Student: Which surface does the antibody cover on this ATP-binding cassette domain-containing protein from Bacillales?

The target sequence is: HKTIEDNVAFGLKMQKVGKKKRLNAARSMLDHVGLSGFGRRFPEELSGGQQQRVALARALVANPRVLLMDEPFSALDKKKKKQR

The starting antibody Fv is: VH: QVQLVQSGAEVKKPGASVKVSCKASGYTFEKYFISWVRQAPGQGIEWMGWIPIDLGIKNYAQKVQGRVTMTTDRSTSTAYMDLRSLRSDDTAVYYCARLELDTKTSGPLDFKNMVWGQGTTVTVSS VL: DVVMTQSPLSLPVTLGQPASISCRSSQSLLHSNGNSYLNWFQQRPGQSPRRLIYKASNRDSGVPDRFSGSGSGTDFTLKISRVEAEDVGFYYCMQNLGLSFTFGGGTKVEIK

Computed backbone of the complex, before any changes:
Amino acid sequence: HKTIEDNVAFGLKMQKVGKKKRLNAARSMLDHVGLSGFGRRFPEELSGGQQQRVALARALVANPRVLLMDEPFSALDKKKKKQR
Amino acid sequence: QVQLVQSGAEVKKPGASVKVSCKASGYTFEKYFISWVRQAPGQGIEWMGWIPIDLGIKNYAQKVQGRVTMTTDRSTSTAYMDLRSLRSDDTAVYYCARLELDTKTSGPLDFKNMVWGQGTTVTVSS
Amino acid sequence: DVVMTQSPLSLPVTLGQPASISCRSSQSLLHSNGNSYLNWFQQRPGQSPRRLIYKASNRDSGVPDRFSGSGSGTDFTLKISRVEAEDVGFYYCMQNLGLSFTFGGGTKVEIK
Repeated sequence: HKTIEDNVAFGLKMQKVGKKKRLNAARSMLDHVGLSGFGRRFPEELSGGQQQRVALARALVANPRVLLMDEPFSALDKKKKKQR
Repeated sequence: QVQLVQSGAEVKKPGASVKVSCKASGYTFEKYFISWVRQAPGQGIEWMGWIPIDLGIKNYAQKVQGRVTMTTDRSTSTAYMDLRSLRSDDTAVYYCARLELDTKTSGPLDFKNMVWGQGTTVTVSS
Repeated sequence: DVVMTQSPLSLPVTLGQPASISCRSSQSLLHSNGNSYLNWFQQRPGQSPRRLIYKASNRDSGVPDRFSGSGSGTDFTLKISRVEAEDVGFYYCMQNLGLSFTFGGGTKVEIK
């Protein structure tokens, strides 16, 4: 039983990225695929379309070479930076 | 019946642009990825890029990065591939493909099935 | 990018006999989940590509059982147990382990 954010961060965990950093990356990627606030949910709670977006987020977060974004989610990034 | 129907053949001069359309029917358009490939005469298949529907995420092949824009229109269930600054070596048959991502694996982009358009011949000659 | 190398480039075959096509990748296609992300495509003359095999050895829907895939990591084989006239055309391997897909150069299968 893993949350959505743990699922998305799994590849980074295998790359030995620290928990805080990998979960922050996973949450940021979930925002990118239109699933803001879904990180603490479980896969069983998602529609088929939302599951597709989680799978995409999981693939993207582990492979930074292909992360090309038309519009950044800068508002959330500013909030995270302020909280530090 | 799931179908991808592409726009007709195009003849262009070097330096021009071409926009190929790929109209989907028989399924829920926004659930899938659209990928584009091309095949030059007598040559193998070259991947050009993919996009998920209605997200701002686009992944283009390095060789065409900067010259290609892939878009979709949900209201008409149509995907587009716009290739600019055409050169003679862009002469090819262009194919769209619908990809369905398998969500039950922990792997990369694992696709359950693929559906192909019929191809669009683009000829670039002076 | 991952380079996919096929051999042979041309494969003349006799009807009813087996045929074998090889594909080698420049990097391992084996994922930590145990699958190798290697596909085989068929393209008959004048037609769109059609996927035959995914994840090295799984036949796609509607693909005859005379087609089989094997291999793991960097070395893969497509076999046709008994070649039929309709099997003429080009065959391509393709990797999708990464987010950028790459195809082999193709193998032309023709009846001799």

Tutor: A mostly helical face, running from polar Gln51, Gln52 and Arg53 through a hydrophobic patch of Ala55, Leu56, Ala59 and Leu60, with Arg58 alongside. Every structure and binding effect we discuss is computed, not measured. H: and L: mark the antibody's heavy and light chains, and unprefixed residues are the target's. Numbering is sequential along each chain, and each step modifies the running best.

Student: The first step is H:T103W/H:P108G, in CDR-H3. The threonine rests against Gln51 and Gln52, and the proline grazes Ala59. What happens?

Tutor: It underperforms the starting design in silico. The tryptophan reaches Pro43 and Ala55 and hydrogen-bonds to Gln51 and, through the backbone, Arg58. But the pose shifts, and L:Leu99 leaves Asn63. The bulky ring or the more flexible glycine may unsettle the loop.

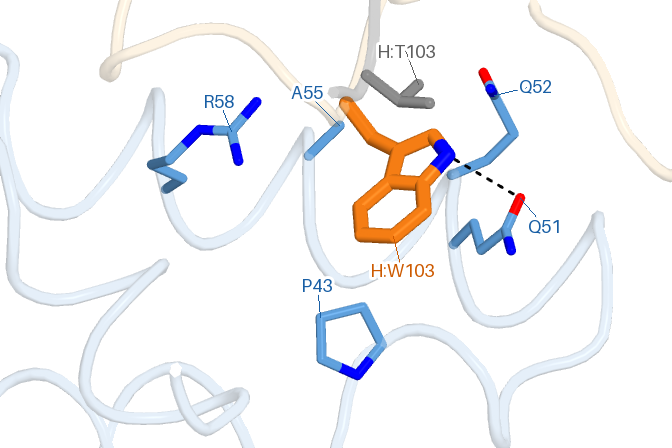
H:T103W near Gln51, Gln52 and Arg58, with the old side chain gray, the new one orange and target residues blue. Here and below, any dashes link polar atoms that lie close in one sampled model; the text counts only contacts that most of the models share.

Student: What about H:I57L/H:E100Q/L:G98V? The isoleucine contacts Leu60 and Met69, while the glutamate brushes Gln52 and the glycine Asn63.

Tutor: That is computed to be unfavorable. The variant cannot be placed reliably on the target, so no contacts explain the loss, however conservative isoleucine to leucine looks.

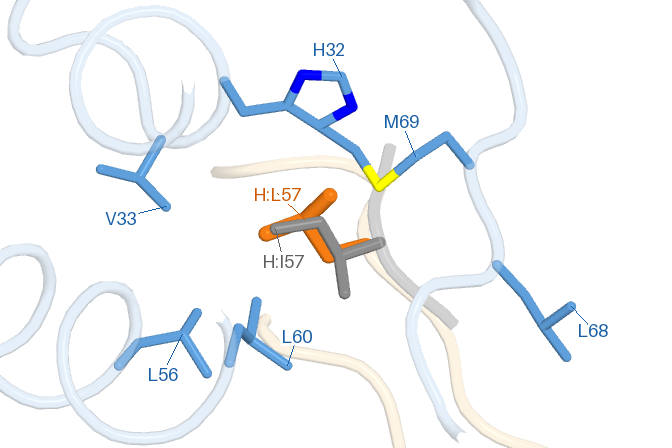
H:I57L near Leu56, Leu60 and Met69, overlaid on the earlier pose.

Student: Next is H:P52L/H:N59R/H:S106H. The proline sits on Leu56; the asparagine and serine only skim Val66 and Arg58.

Tutor: It underperforms in silico, and its position on the target is uncertain. All the new side chains are larger, so crowding is possible, but that is a guess.

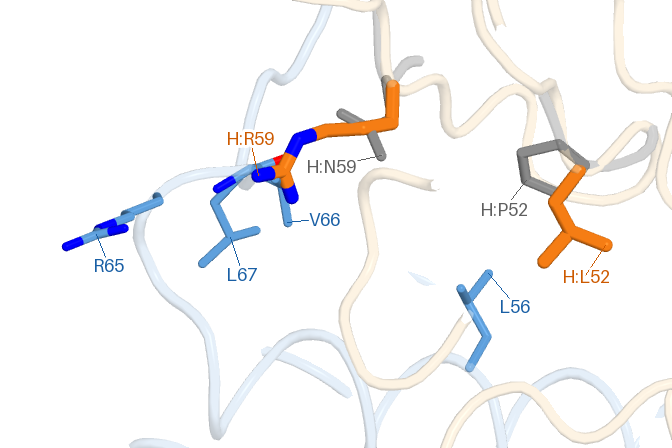
H:N59R and H:P52L near Leu56 and Val66, overlaid on the earlier pose.

Student: And H:I57L/L:L99F/L:S100G? Besides the isoleucine on Leu60 and Met69, this replaces a leucine touching Ala59, Leu60, Asn63 and Val66, and a serine with no lasting contact.

Tutor: The combination is computed to be unfavorable, with no dependable binding mode. H:I57L has now appeared in both this and an earlier losing variant, though never alone.

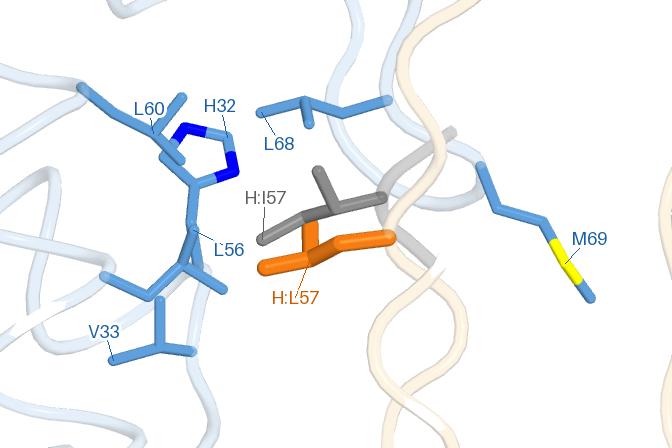
H:I57L beside Val33, Leu60 and Met69.

Student: How does H:K31N/H:L101S/L:L99M fare? The lysine grazes Gln52. H:Leu101 touches Ala55 and makes a backbone hydrogen bond to Gln52, and L:Leu99 covers the area around Ala59.

Tutor: It is about level in silico, so the starting design stays. The asparagine meets Gly49, and the methionine keeps Ala59 and Val66 but loses Leu60 and Asn63. The serine preserves both of its predecessor's interactions, suggesting that backbone placement matters more there than a large side chain.

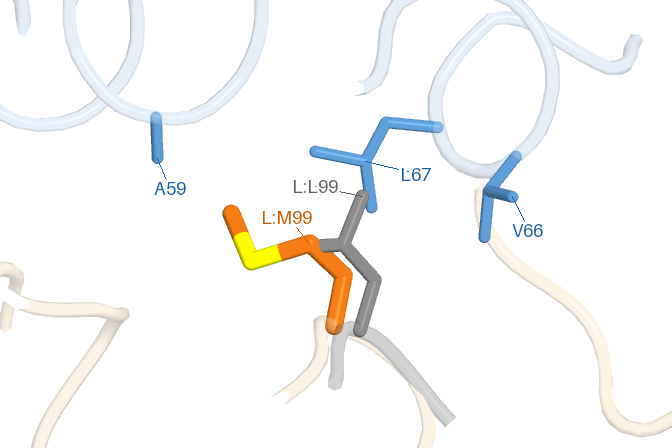
L:L99M near Ala59 and Val66, with the old binder overlaid on the new pose.

Student: Then H:L101Y/H:L109M/L:L99K? These leucines lie against Ala55, Ala59 and the Ala59–Leu60 area, respectively.

Tutor: This underperforms by a wide margin in silico, and no trustworthy pose emerges. Plausibly, lysine brings a charge onto hydrophobic surface, or tyrosine is too large beside Ala55.

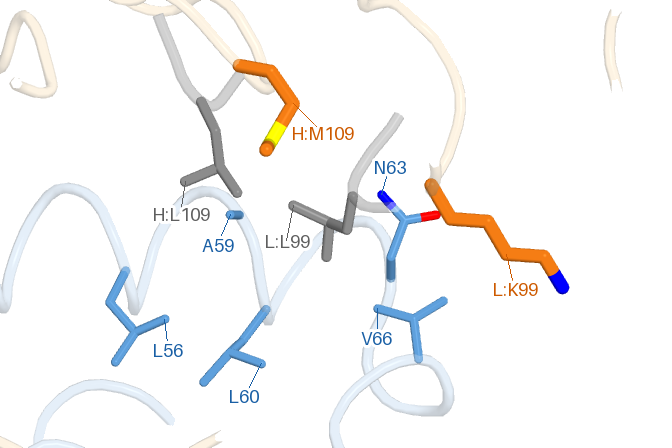
L:L99K and H:L109M near Ala59, Leu60 and Asn63.

Student: Consider H:I57Y/H:N59F/L:G98Y. Aromatics replace the isoleucine on Leu60 and Met69 and the residues skimming Val66 and Asn63.

Tutor: They are computed to be unfavorable. H:Phe59 reaches Leu56, Leu60, Leu67 and Leu68, while H:Tyr57 trades Leu60 for His32 and L:Tyr98 still only brushes Asn63. Meanwhile L:Leu99 loses Leu60 and Asn63, so the new packing may come at the expense of the old.

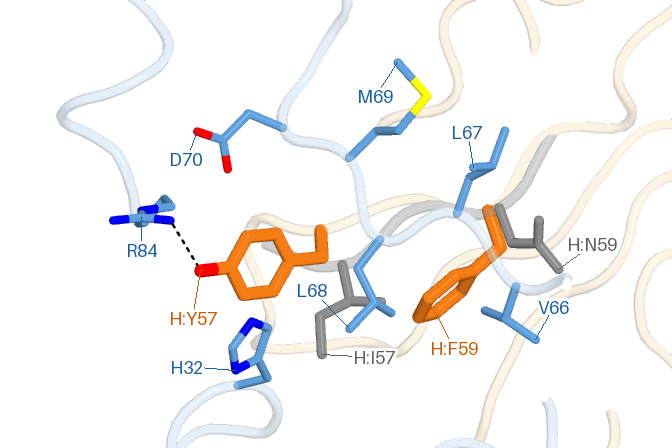
H:I57Y and H:N59F near His32, Leu68 and Met69, with the old binder overlaid on the new pose.

Student: What of H:F33Y/H:L55F/H:I57T? The phenylalanine contacts Leu56, the leucine Val33 and Arg53, and the isoleucine Leu60 and Met69.

Tutor: The variant underperforms in silico, and its docking is unresolved. Tyrosine and threonine add hydroxyls, which are costly to bury without partners, so polarity may contribute.

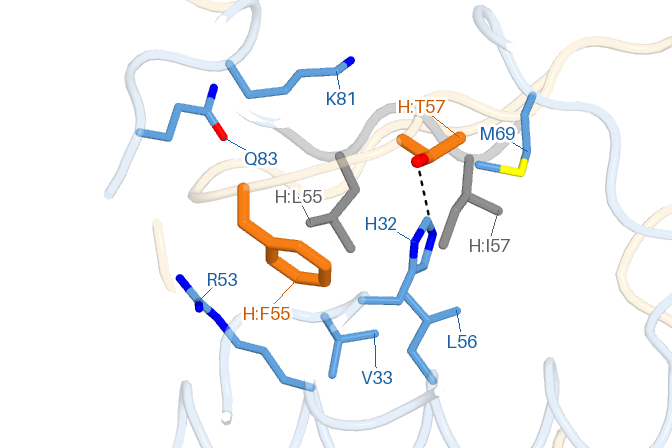
H:I57T and H:L55F near Val33, Arg53 and Met69.

Student: Now H:S106D/L:G98R/L:L99W. The serine and glycine lightly touch Arg58 and Asn63, and the leucine lies over Ala59 and Leu60.

Tutor: That is computed to be strongly unfavorable. Aspartate might seem a partner for Arg58, but there is no reliable pose to show a salt bridge. Tryptophan could be too bulky, though the added charges are suspects too.

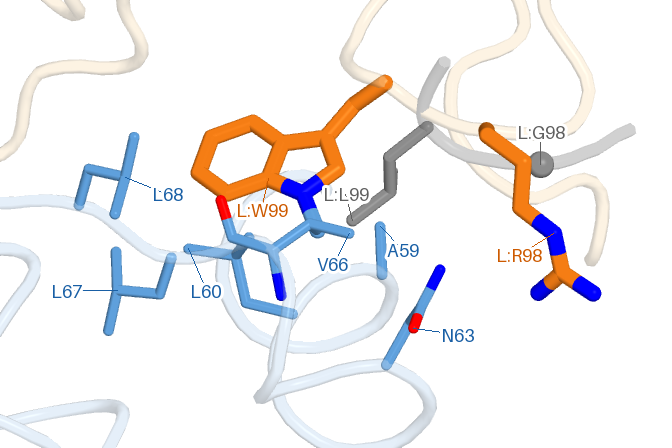
L:L99W and L:G98R near Ala59, Leu60 and Asn63.

Student: And H:F33R/H:P52S/H:N59R? The phenylalanine and proline both contact Leu56, and the asparagine grazes Val66.

Tutor: It underperforms in silico. H:Arg33 still lies against Leu56, but H:Ser52 hardly reaches it and H:Arg59 finds no steady partner. A new salt bridge between H:Asp54 and Arg53 apparently cannot make up for poorer hydrophobic cover of Leu56.

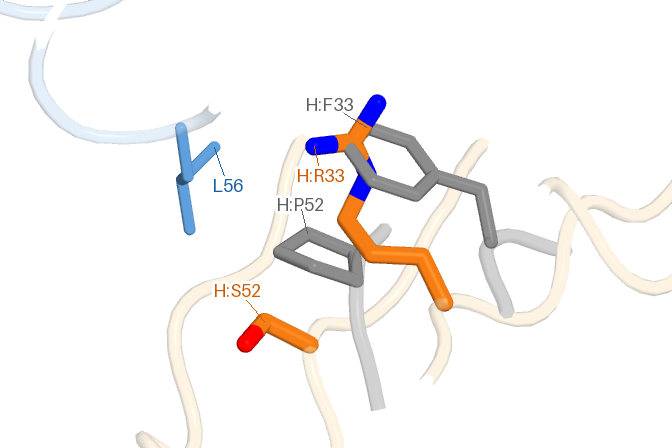
H:F33R and H:P52S beside Leu56.

Student: What does H:I57T/H:L101R/H:T103P do? The old residues contact Leu60 and Met69, Ala55 and Gln52, and Gln51 and Gln52, in that order.

Tutor: It underperforms heavily in silico, leaving the pose undetermined. Proline restricts the backbone and arginine is long and charged; either might disturb how CDR-H3 meets the glutamines.

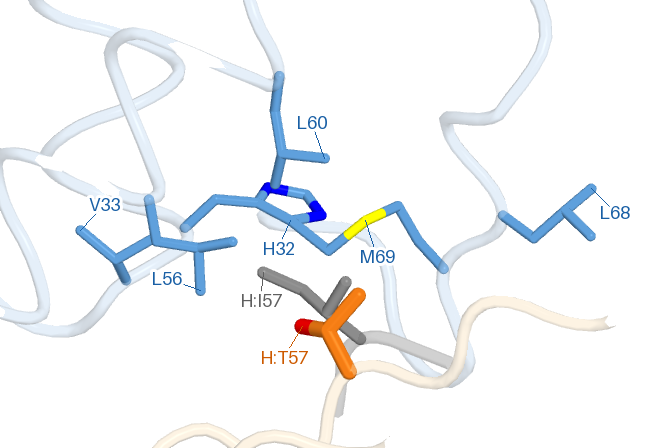
H:I57T near Leu60 and Met69, overlaid on the earlier pose.

Student: Take H:T105Y/H:L109Y. The threonine makes a backbone hydrogen bond to Arg58, and the leucine touches Ala59.

Tutor: The pair is computed to be unfavorable. Without a credible pose the cause is unclear, though the loop may lack room for these rings against the helix.

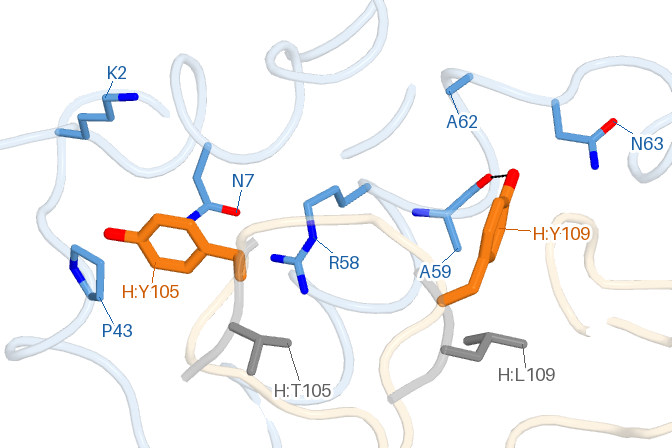
H:T105Y and H:L109Y near Arg58 and Ala59.

Student: How about H:K31N/H:Y32G, in CDR-H1? The lysine skims Gln52, and the tyrosine has no consistent target contact.

Tutor: This outperforms the starting design in silico and becomes the running best. H:Asn31 settles against Gln52, which H:Gly32 just brushes. Smaller side chains may let the loop approach more closely. H:K31N also appeared in the level variant, so it cannot take the credit alone.

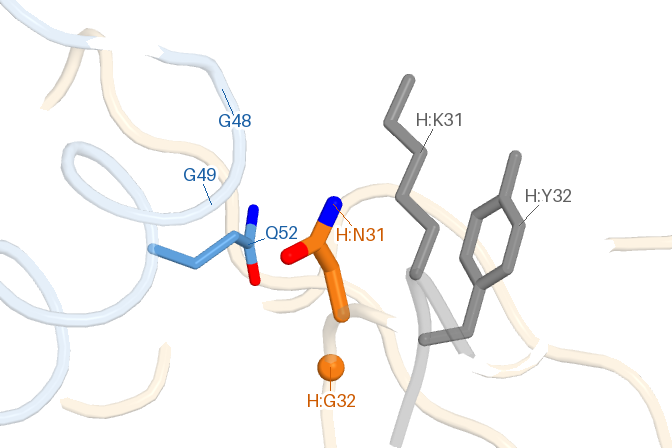
H:K31N and H:Y32G near Gly49 and Gln52.

Student: On that background comes H:P52F/H:E100V/L:S32N. The proline touches Leu56, the glutamate grazes Gln52, and the serine has no stable contact.

Tutor: The set is computed to be favorable and is carried forward. H:Phe52 spans Gln52, Arg53 and Leu56, L:Asn32 meets Met14, and H:Val100 stays marginal. The pose shifts, taking H:Asn31 off Gln52 and H:Ile57 off Leu60. The ring plausibly covers this part of the helix better than proline. Leucine and serine here appeared in losing variants, but all came with other substitutions.

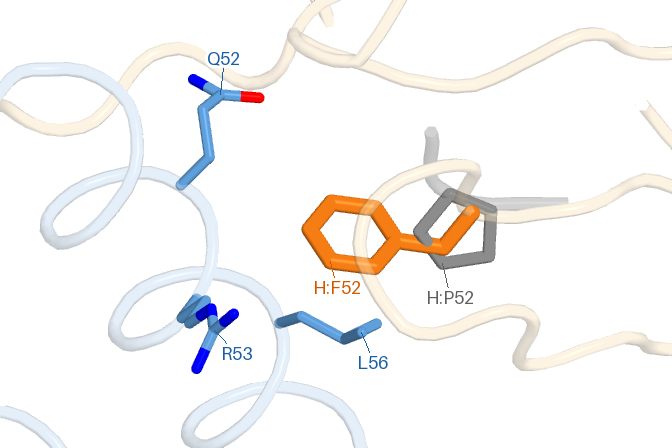
H:P52F against Gln52, Arg53 and Leu56.

Student: Next, H:S106L/L:N32S/L:L99I. In this pose the serine contacts Phe10, the asparagine Met14, and the leucine Ala59, Leu60 and Asn63.

Tutor: It outperforms the running best in silico and replaces it. H:Leu106 touches Lys2 and Asn7 as well as Phe10. The restored L:Ser32 keeps Met14, so that contact does not need asparagine, and L:Ile99 keeps the leucine's partners. Extra hydrophobic packing around Phe10 is a likely explanation, though not isolated.

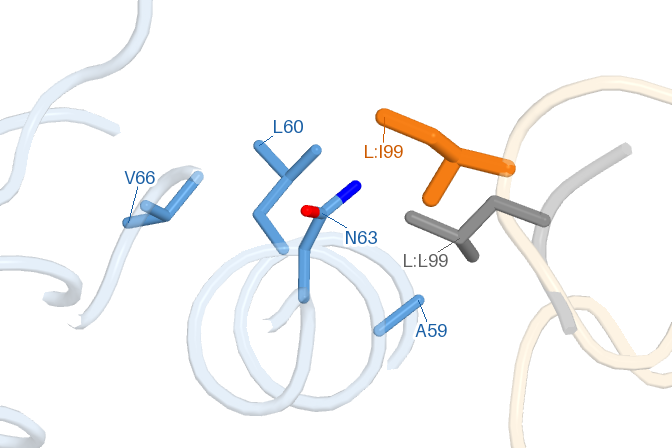
L:L99I near Ala59, Leu60 and Asn63.

Student: And H:N59Y/H:T103L/H:G107S? The asparagine now has no steady partner. The threonine touches Gln52 and hydrogen-bonds to Gln51, and the glycine's backbone bonds to Arg58.

Tutor: That is computed to be markedly unfavorable. H:Tyr59 reaches Met69, and H:Leu103 contacts Pro43, Gln51, Val54 and Ala55, with a backbone bond to Arg58. But the Gln51 hydrogen bond goes, H:Ser107 only grazes Arg58, and the shifted pose pulls H:Leu106 off Lys2 and Asn7. The loop may depend on glycine's backbone freedom or threonine's small polar side chain.

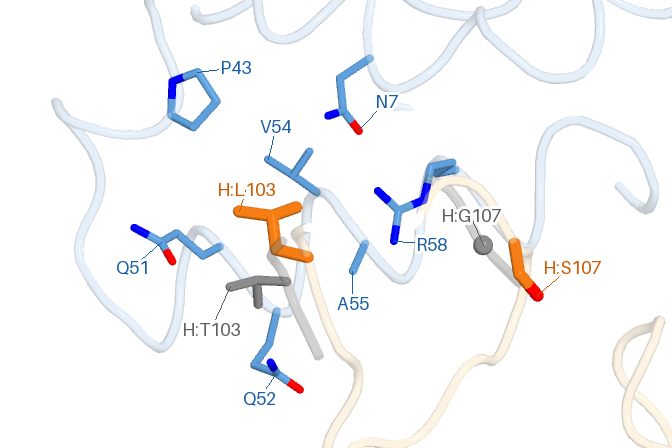
H:T103L and H:G107S near Gln51, Ala55 and Arg58.

Student: Which design comes out best overall?

Tutor: The one carrying H:K31N/H:Y32G/H:P52F/H:E100V/H:S106L/L:L99I. It far outperforms the starting design in silico, and its interface is predicted with confidence.

Its sequence is: VH: QVQLVQSGAEVKKPGASVKVSCKASGYTFENGFISWVRQAPGQGIEWMGWIFIDLGIKNYAQKVQGRVTMTTDRSTSTAYMDLRSLRSDDTAVYYCARLVLDTKTLGPLDFKNMVWGQGTTVTVSS VL: DVVMTQSPLSLPVTLGQPASISCRSSQSLLHSNGNSYLNWFQQRPGQSPRRLIYKASNRDSGVPDRFSGSGSGTDFTLKISRVEAEDVGFYYCMQNLGISFTFGGGTKVEIK

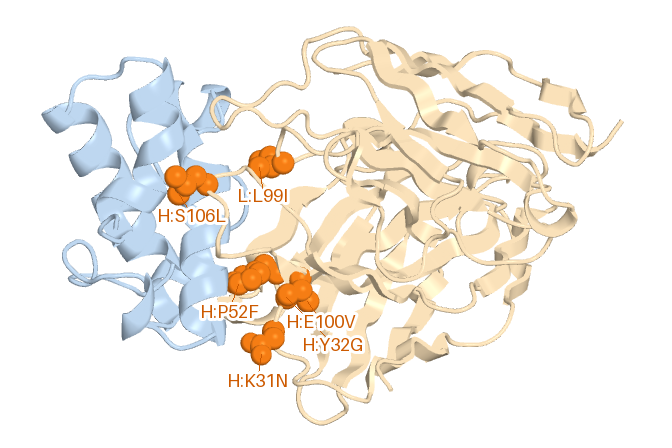
The whole final complex, with the target pale blue, the binder pale orange and side chains that differ from the start as orange spheres.

Student: So what does this target want from a binder?

Tutor: The predictions favor hydrophobic cover of the helical face: aromatic H:Phe33 and H:Phe52 on Leu56, with aliphatic H:Leu55 on Val33, H:Leu109 on Ala59, L:Ile99 on Ala59 and Leu60, and H:Leu106 on Phe10. Polar contacts surround this. H:Asp54 pairs with Arg53, H:Thr103 bonds to Gln51, and backbone bonds link H:Leu101 to Gln52, and H:Thr105 and H:Gly107 to Arg58. Small residues at H:31 and H:32 also appear to suit it.

They disfavor charge or aromatic bulk at L:99 and H:101, larger residues at H:103, H:105 and H:107, and polar replacements over Leu56. Because substitutions always came in groups, these are tendencies. New contacts alone are a poor guide: several losing variants gain them while giving up existing ones.